# Editing a nanobody against a STAS domain protein

The target is a STAS domain-containing protein from Actinomycetes.

Target sequence: MHFTMRIDGTAARVTVHGDIDYTTLPTLRAAAAGLPPQVTELVWDLHDARFMDVAGLHLLFEQPSQGGSPRKTTVTNLAPQPLRLLVLATEVNPALELADLLPDTPPAASLDD

Starting nanobody (both chains are numbered sequentially): EVQLVESGGGLVQPGGSLRLSCAASGRGFYILDMGWYRQAPGKGRELVAGIRGGSGRTGYADSVKGRFTISRDNAKNTLYLQMNSLRPEDTAVYYCAFYVVNLDAPYYKYRYYWGQGTLVTVSS

The predicted pose of the binder on its target:
């Protein structure tokens, strides 16, 4: 597993090449943690990540620590297995919303209770 | 492919009630979020109410809070909008919208799907 990174102003794109699992998670967490403070948008491009386990859920739904600004995290180009894992995760844990990882603002996210 | 059919519109007096329905059909998709929009003549489309596909949390535009209730029947893939205490300014074409991911694509694909609209007229 390796990754490539491109930073353009306040946006970063991390492209993952290989599996996302317990052994690769620390490297990917370090990549996200190493982003400059001005980066407010992070895109995970997963077109070349055919497999993801629960470590990927931690990676994608994890919030920055209290010391930094909130960062919007999105994911693109999900292969069938990672997509189905994310769907399953949101079905079993109502606190997780797959729509929150997607580039467009869904209807419910635009409104308060 | 997802197909949406709205129903339940009509003419009602101020203070009246209506219940809108929107049935989704199709295969190989996952509903991420759902909502009701409306468009009055000569105006832009506005989001009225939404419900999260996962958690089921709801949200409302300020103009309808306390009067409208969005709900869902998961077994029937049907979205509802209960509209109470209707006012003339609620007159619009109401559209349901589903934010959906296609599970059959080789790469992640998501789209908004829109109904054809159902007219609600609030008048004496």
């Amino acid at each position: 597993m390796h990754f490539t990174m491109r930073i353009d102003g306040t946006a970063a794109r991390v492209t993952v090449h290989g599996d996302i699992d317990y052994t690769t998670l620390p490297t990917l967490r370090a990549a996200a943690a190493g982003l400059p403070p001005q980066v407010t948008e992070l895109v995970w491009d997963l077109h070349d990540a055919r497999f993801m386990d629960v470590a990927g859920l931690h990676l994608l739904f994890e919030q920055p620590s209290q010391g930094g600004s909130p960062r919007k995290t999105t994911v693109t180009n999900l292969a069938p297995q990672p997509l189905r894992l994310l769907v399953l995760a949101t079905e079993v844990n109502p606190a997780l919303e797959l729509a929150d990882l997607l580039p467009d603002t869904p209807p419910a996210a635009s409104l308060d209770d | 492919e997802v197909q949406l059919v709205e129903s339940g519109g009509g003419l009602v007096q101020p203070g009246g009630s209506l219940r809108l329905s929107c049935a989704a059909s199709g295969r190989g998709f996952y509903i991420l979020d759902m909502g009701w929009y409306r468009q009055a003549p000569g105006k832009g489309r506005e989001l009225v109410a939404g419900i999260r596909g996962g958690s089921g949390r709801t949200g409302y535009a300020d103009s309808v809070k306390g009067r409208f209730t969005i709900s869902r029947d998961n077994a029937k893939n049907t979205l509802y909008l209960q509209m109470n205490s209707l006012r003339p300014e609620d007159t619009a074409v109401y559209y349901c919208a589903f934010y959906v991911v296609n599970l059959d694509a080789p790469y992640y694909k998501y789209r908004y799907y829109w109904g054809q609209g159902t007219l609600v007229t609030v008048s004496s």

All structures and binding effects here are computed predictions, not experimental measurements.

## Candidate 1

Q: What happens when the nanobody's CDR3 takes Tyr99 to Lys, Tyr108 to Gln and Tyr112 to Leu?

A: The edits are expected to reduce affinity, so the starting design remains the parent sequence, the best so far. Gln108 keeps its backbone pairing with target Leu78 but loses the ring's packing on target Asn77, Leu83 and Leu102. Lys99 trades packing on target Pro106 for a hydrogen bond to Thr105, Leu112 gives up its hold on the target's tail, and the pose shifts.

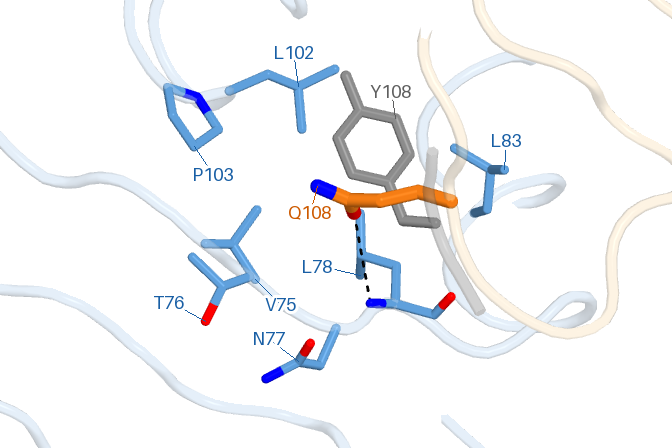
Tyr108 to Gln, with the old side chain gray, the new one orange and target residues, including Leu78 and Leu83, blue. Throughout, dashed lines are the polar contacts of just the one model drawn; a bond that most other predictions lack is treated as absent in the text.

## Candidate 2

Q: How do Tyr30 to Ser in CDR1 and Leu103 to Lys in CDR3 fare?

A: They are expected to reduce affinity sharply. In the parent sequence, Tyr30 lies against target Val87, Glu91 and Leu98, and Leu103 against target Leu83. The candidate cannot be placed reliably, perhaps because both edits remove hydrophobic cover from these helical residues.

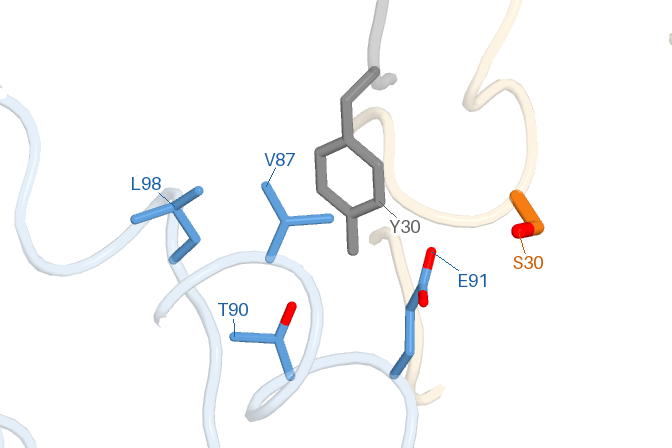
Tyr30 to Ser, overlaid on the earlier pose, near target Val87, Thr90 and Leu98.

## Candidate 3

Q: What does Tyr110 to Gln in CDR3 do alone?

A: Affinity is expected to stay about level, and the edit is not kept. Packing moves from target Pro103 and Asp104 to Leu102, suggesting that the ring is dispensable.

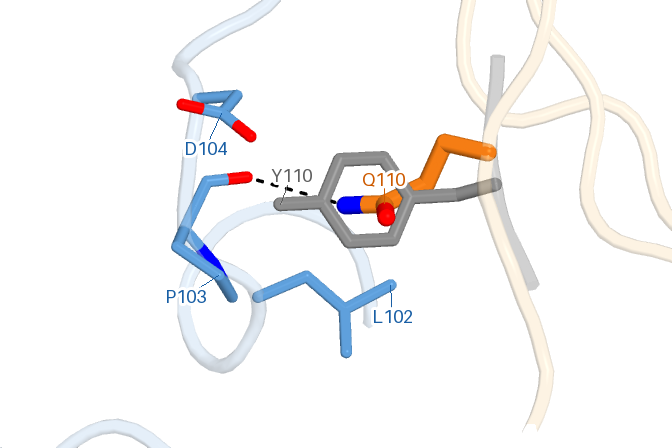
Tyr110 to Gln beside target Leu102, Pro103 and Asp104.

## Candidate 4

Q: What about Leu32 to Trp in CDR1 with Gly59 to Tyr in CDR2?

A: A large drop in affinity is expected. Leu32 sits against target Leu98 and Leu102, while Gly59 only grazes the target's last residues. No dependable pose emerges, and either added ring might crowd the interface.

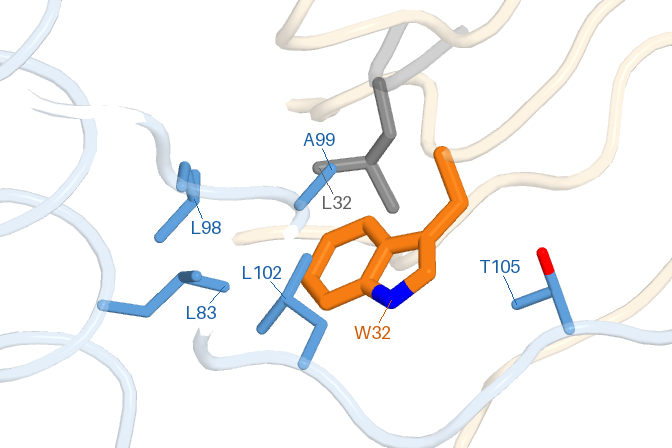
Leu32 to Trp near target Leu98, Ala99 and Leu102.

## Candidate 5

Q: What comes of Asp33 to Glu in CDR1, plus Tyr108 to Gln and Tyr110 to Gln?

A: This set is expected to enhance affinity and becomes the parent sequence. Gln108 now hydrogen-bonds to the backbone of target Val75, Asn77 and Leu78, a natural job for an amide at the end of a strand. Gln110 bonds to the backbone of target Pro103, and Glu33 moves its packing from target Pro106 to Ala108. Gln108 also appears in candidate 1, so its value may depend on the accompanying edits.

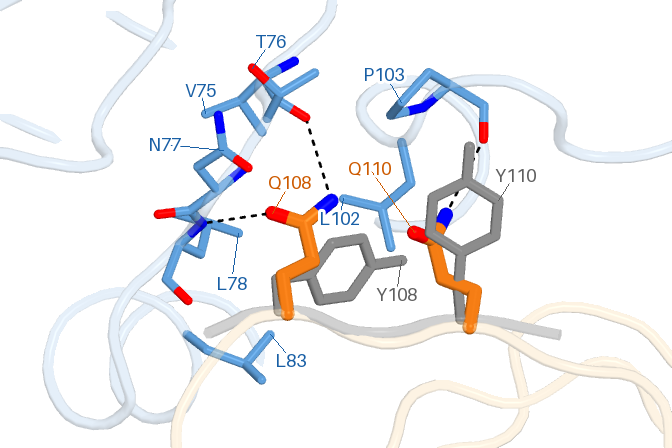
Tyr108 to Gln and Tyr110 to Gln, with target Val75 to Leu78, Leu102 and Pro103.

## Candidate 6

Q: Where do Gly54 to Ser in CDR2 and Tyr112 to Leu lead?

A: They are expected to enhance affinity, and both carry forward. Ser54 keeps glycine's backbone bond to target Glu97 and adds bonds to the backbone of target Pro94 and Leu96, a loop that a small hydroxyl can approach closely. Leu112 gives up packing on target Pro106. Serine seems the likelier contributor, though neither edit is tested alone.

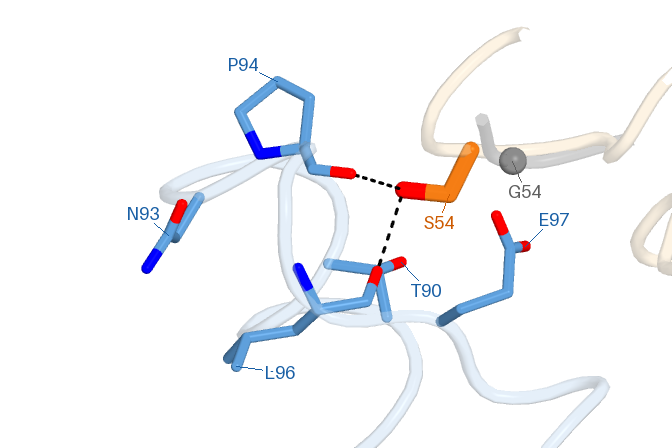
Gly54 to Ser beside target Pro94, Leu96 and Glu97.

## Candidate 7

Q: What is the effect of Phe29 to Tyr in CDR1?

A: The edit is expected to enhance affinity and joins the parent sequence. Neither ring holds a steady target contact, so any effect is presumably indirect. Elsewhere, binder Ser54 gains a bond to the backbone of target Thr90, and framework Tyr60 pairs backbones with target Asp112.

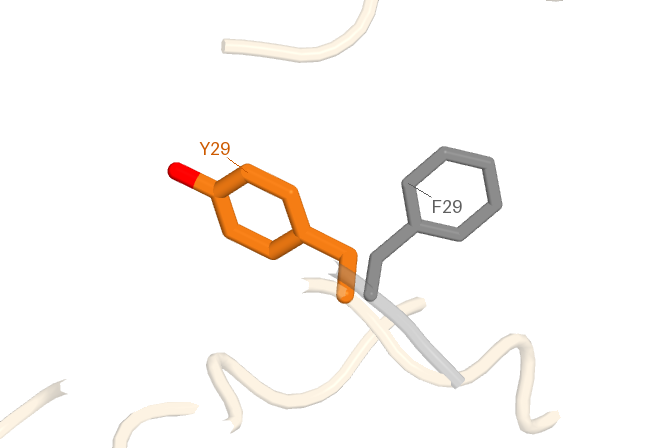
Phe29 to Tyr, with no target residue near enough to draw.

## Candidate 8

Q: How about Tyr30 to Phe, Gln108 to Glu and Gln110 to Arg?

A: The trio is expected to reduce affinity. Phe30 keeps its packing but lacks the hydroxyl that bonds to target Thr90. Glu108 loses the bond to target Val75, plausibly because a carboxylate cannot donate to a backbone carbonyl. Arg110 adds contact with target Pro103, yet the parent sequence stands.

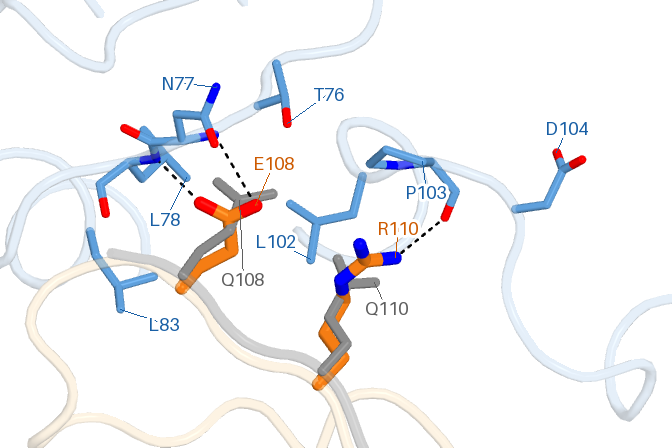
Gln108 to Glu and Gln110 to Arg near target Asn77, Leu78 and Pro103.

## Candidate 9

Q: What does Gln108 to Trp do?

A: On its own, it is expected to reduce affinity greatly. Tryptophan packs on target Thr76, Asn77 and Leu78, but glutamine's hydrogen bonds vanish, including the backbone pairing. This site appears to value those bonds above bulk.

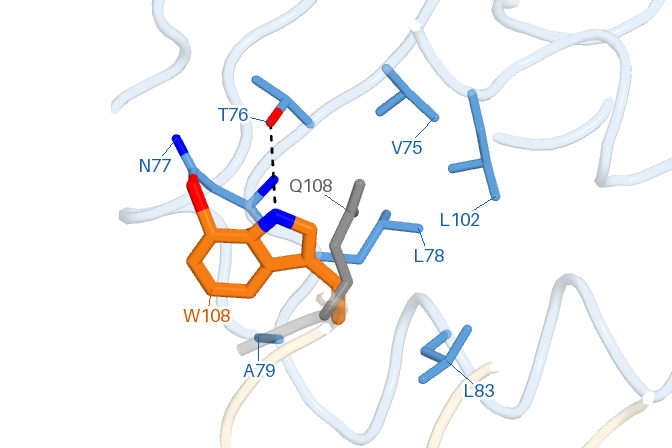
Gln108 to Trp beside target Thr76, Asn77 and Leu78.

## Candidate 10

Q: What follows from Ala105 to Asp and Tyr107 to Leu in CDR3?

A: Affinity is expected to fall steeply. Tyr107 packs on target His47, Asn77 and Ala79 and bonds to the His47 backbone, whereas leucine holds none of these. Ala105 only brushes target Pro80, and aspartate finds no steady partner, so the missing ring is the likelier cause.

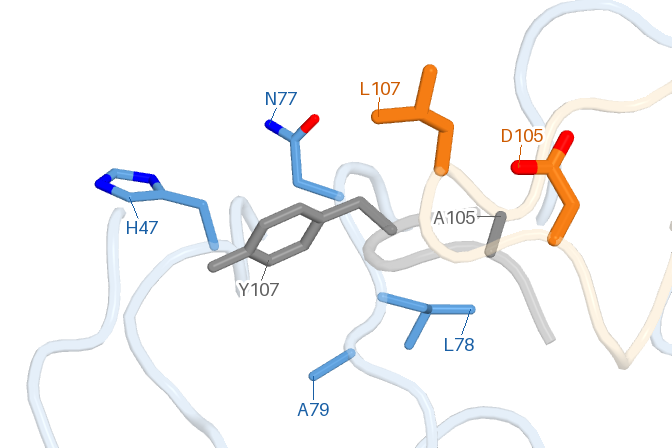
Tyr107 to Leu and Ala105 to Asp, with target His47, Asn77 and Ala79.

## Candidate 11

Q: How do Gly50 to Phe and Gly53 to Arg in CDR2 combine with Leu103 to Pro?

A: Together they are expected to reduce affinity substantially. Neither enlarged side chain gains a firm contact, and Pro103 merely skims the target helix where leucine packed on Leu83. Proline may also distort CDR3.

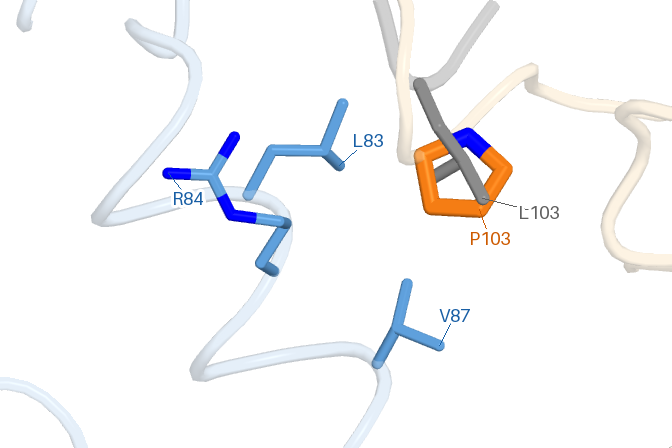
Leu103 to Pro facing target Leu83, Arg84 and Val87.

## Candidate 12

Q: What happens with Leu32 to Phe?

A: This single edit is expected to reduce affinity markedly. The ring keeps target Ala99 and Leu102 but exchanges Leu98 for Pro106, and neighbouring binder Glu33 loses target Ala108. Taken with candidate 4, this suggests a space that fits leucine better than an aromatic ring.

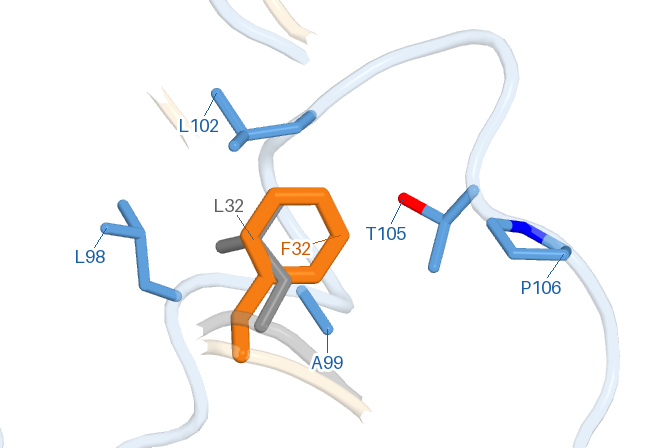
Leu32 to Phe among target Leu98, Ala99, Leu102 and Pro106.

## Candidate 13

Q: How does Arg52 to Lys in CDR2 turn out?

A: It is expected to reduce affinity. Arginine forms salt bridges with target Glu97 and Asp100, while lysine only packs on Glu97, although binder Arg57 picks up Asp100. Arginine's broad charged group probably spans the acids better.

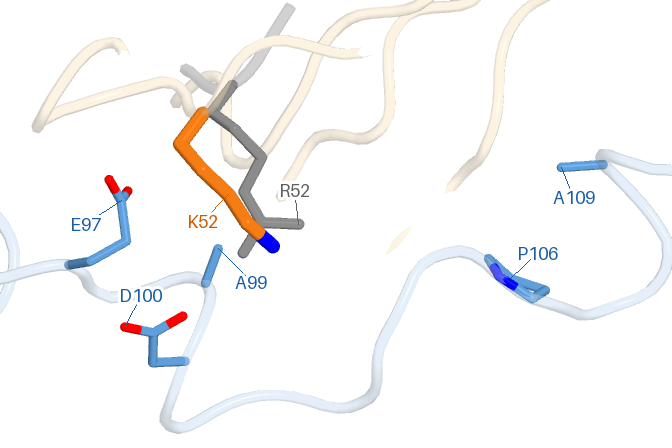
Arg52 to Lys near target Glu97 and Asp100.

## Candidate 14

Q: What about Tyr30 to Phe with Gln110 to Val?

A: The expected loss of affinity is large. Phe30 again forfeits the bond to target Thr90, while Val110 packs on target Leu102 as glutamine does. Binder Glu33 also loses target Pro106 and Ala108. The local changes alone seem too small to explain the drop.

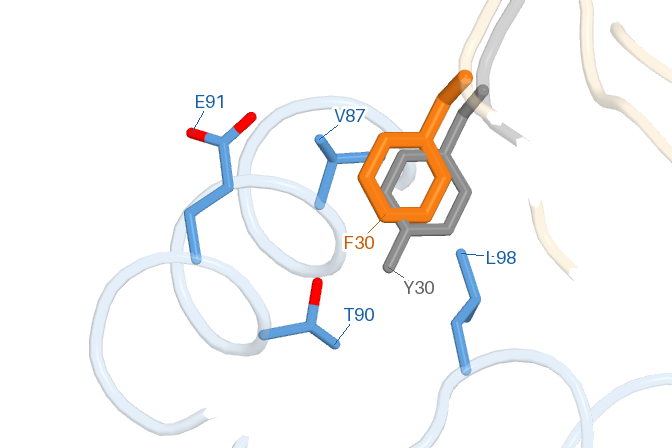
Tyr30 to Phe beside target Val87, Thr90 and Leu98.

## Candidate 15

Q: What results from Gly59 to Phe, Asp104 to Asn in CDR3 and Tyr107 to Lys?

A: These edits are expected to reduce affinity. Neutral Asn104 loses the salt bridge to target Arg84, and Lys107 abandons the ring's contacts with target His47, Asn77 and Ala79. Phe59 gains no lasting contact, and the pose shifts.

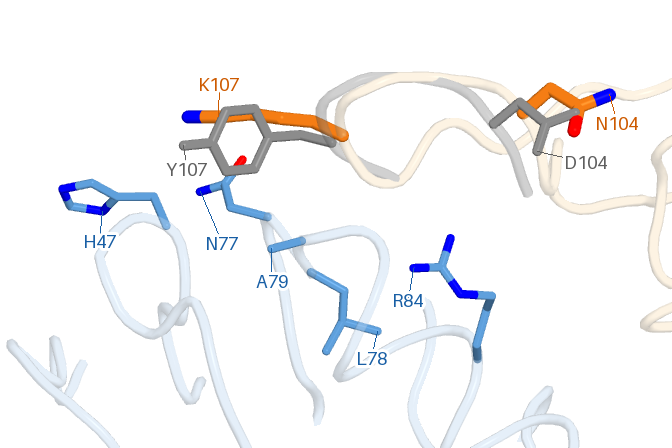
Tyr107 to Lys and Asp104 to Asn, with target His47, Asn77 and Arg84.

## Candidate 16

Q: How do Tyr30 to Phe, Glu33 to Asp and, in CDR2, Ser55 to Arg fare?

A: Much lower affinity is expected. Arg55 reaches target Ala95 but loses serine's side-chain bond to Glu97 and backbone pairing with Pro94. The shorter Asp33 bonds to target Thr105 instead of Ala108, and Phe30 misses target Thr90. Any of these could contribute.

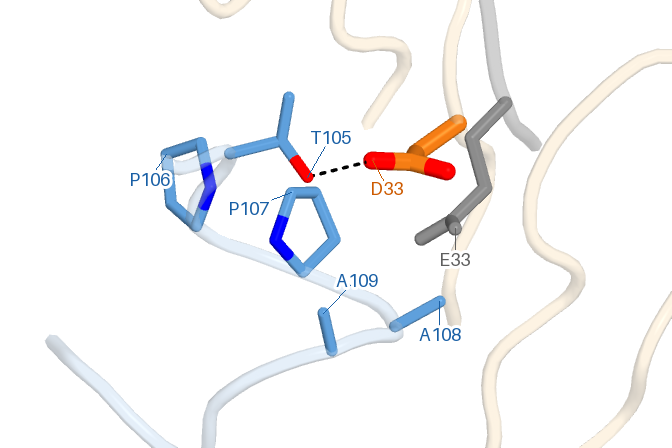
Glu33 to Asp beside target Thr105 to Ala108.

## Candidate 17

Q: What do Ser54 to Asn and Gln108 to Gly do?

A: The pair is expected to reduce affinity. Asn54 still bonds to the target loop, swapping Pro94 for Asn93. Gly108 loses the hydrogen bonds to target Val75, Asn77 and Leu78, probably the greater cost.

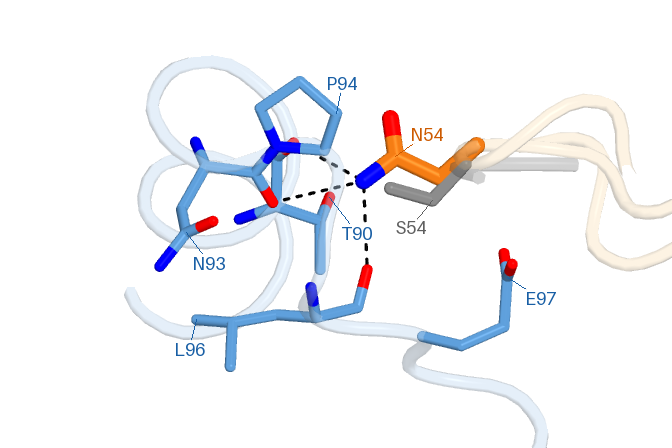
Ser54 to Asn beside target Thr90, Asn93, Pro94 and Leu96.

## What this target wants

Candidate 7 is the best overall and is expected to bind far more strongly than the start. It carries Phe29 to Tyr, Asp33 to Glu, Gly54 to Ser, Tyr108 to Gln, Tyr110 to Gln and Tyr112 to Leu.

Final sequence: EVQLVESGGGLVQPGGSLRLSCAASGRGYYILEMGWYRQAPGKGRELVAGIRGSSGRTGYADSVKGRFTISRDNAKNTLYLQMNSLRPEDTAVYYCAFYVVNLDAPYQKQRLYWGQGTLVTVSS

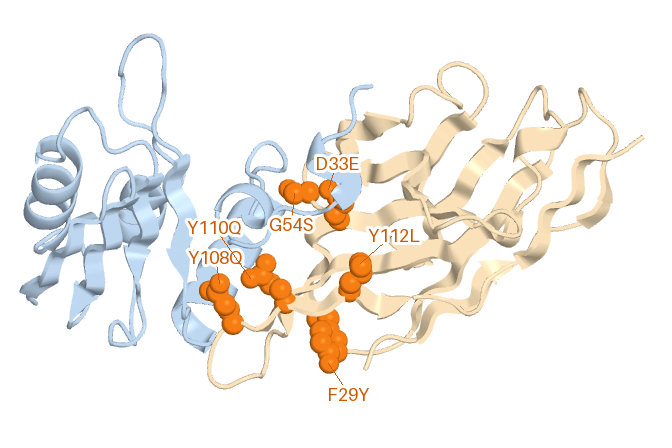
The final complex, with the target pale blue, the binder pale orange and changed side chains as orange spheres.

The predictions favor hydrophobic cover for target Leu83, Val87, Leu98 and Leu102, supplied by binder Tyr30, Leu32, Val101 and Leu103. They favor polar partners for exposed backbone: binder Gln108 at target Val75 to Leu78, small hydroxyl residues at 54 and 55 by target Pro94 to Glu97, and Glu33 at target Ala108. Binder Arg52 suits target Glu97 and Asp100, Asp104 suits target Arg84, and Tyr107 suits the surface around target His47.

The clearest things to avoid, each tested alone, are Phe at binder position 32, Lys at 52 and Trp at 108. Removing the Tyr30 hydroxyl, replacing Leu103 or Tyr107, and enlarging Gly50, Gly53 or Gly59 also look unfavorable, though that evidence comes only from combined edits.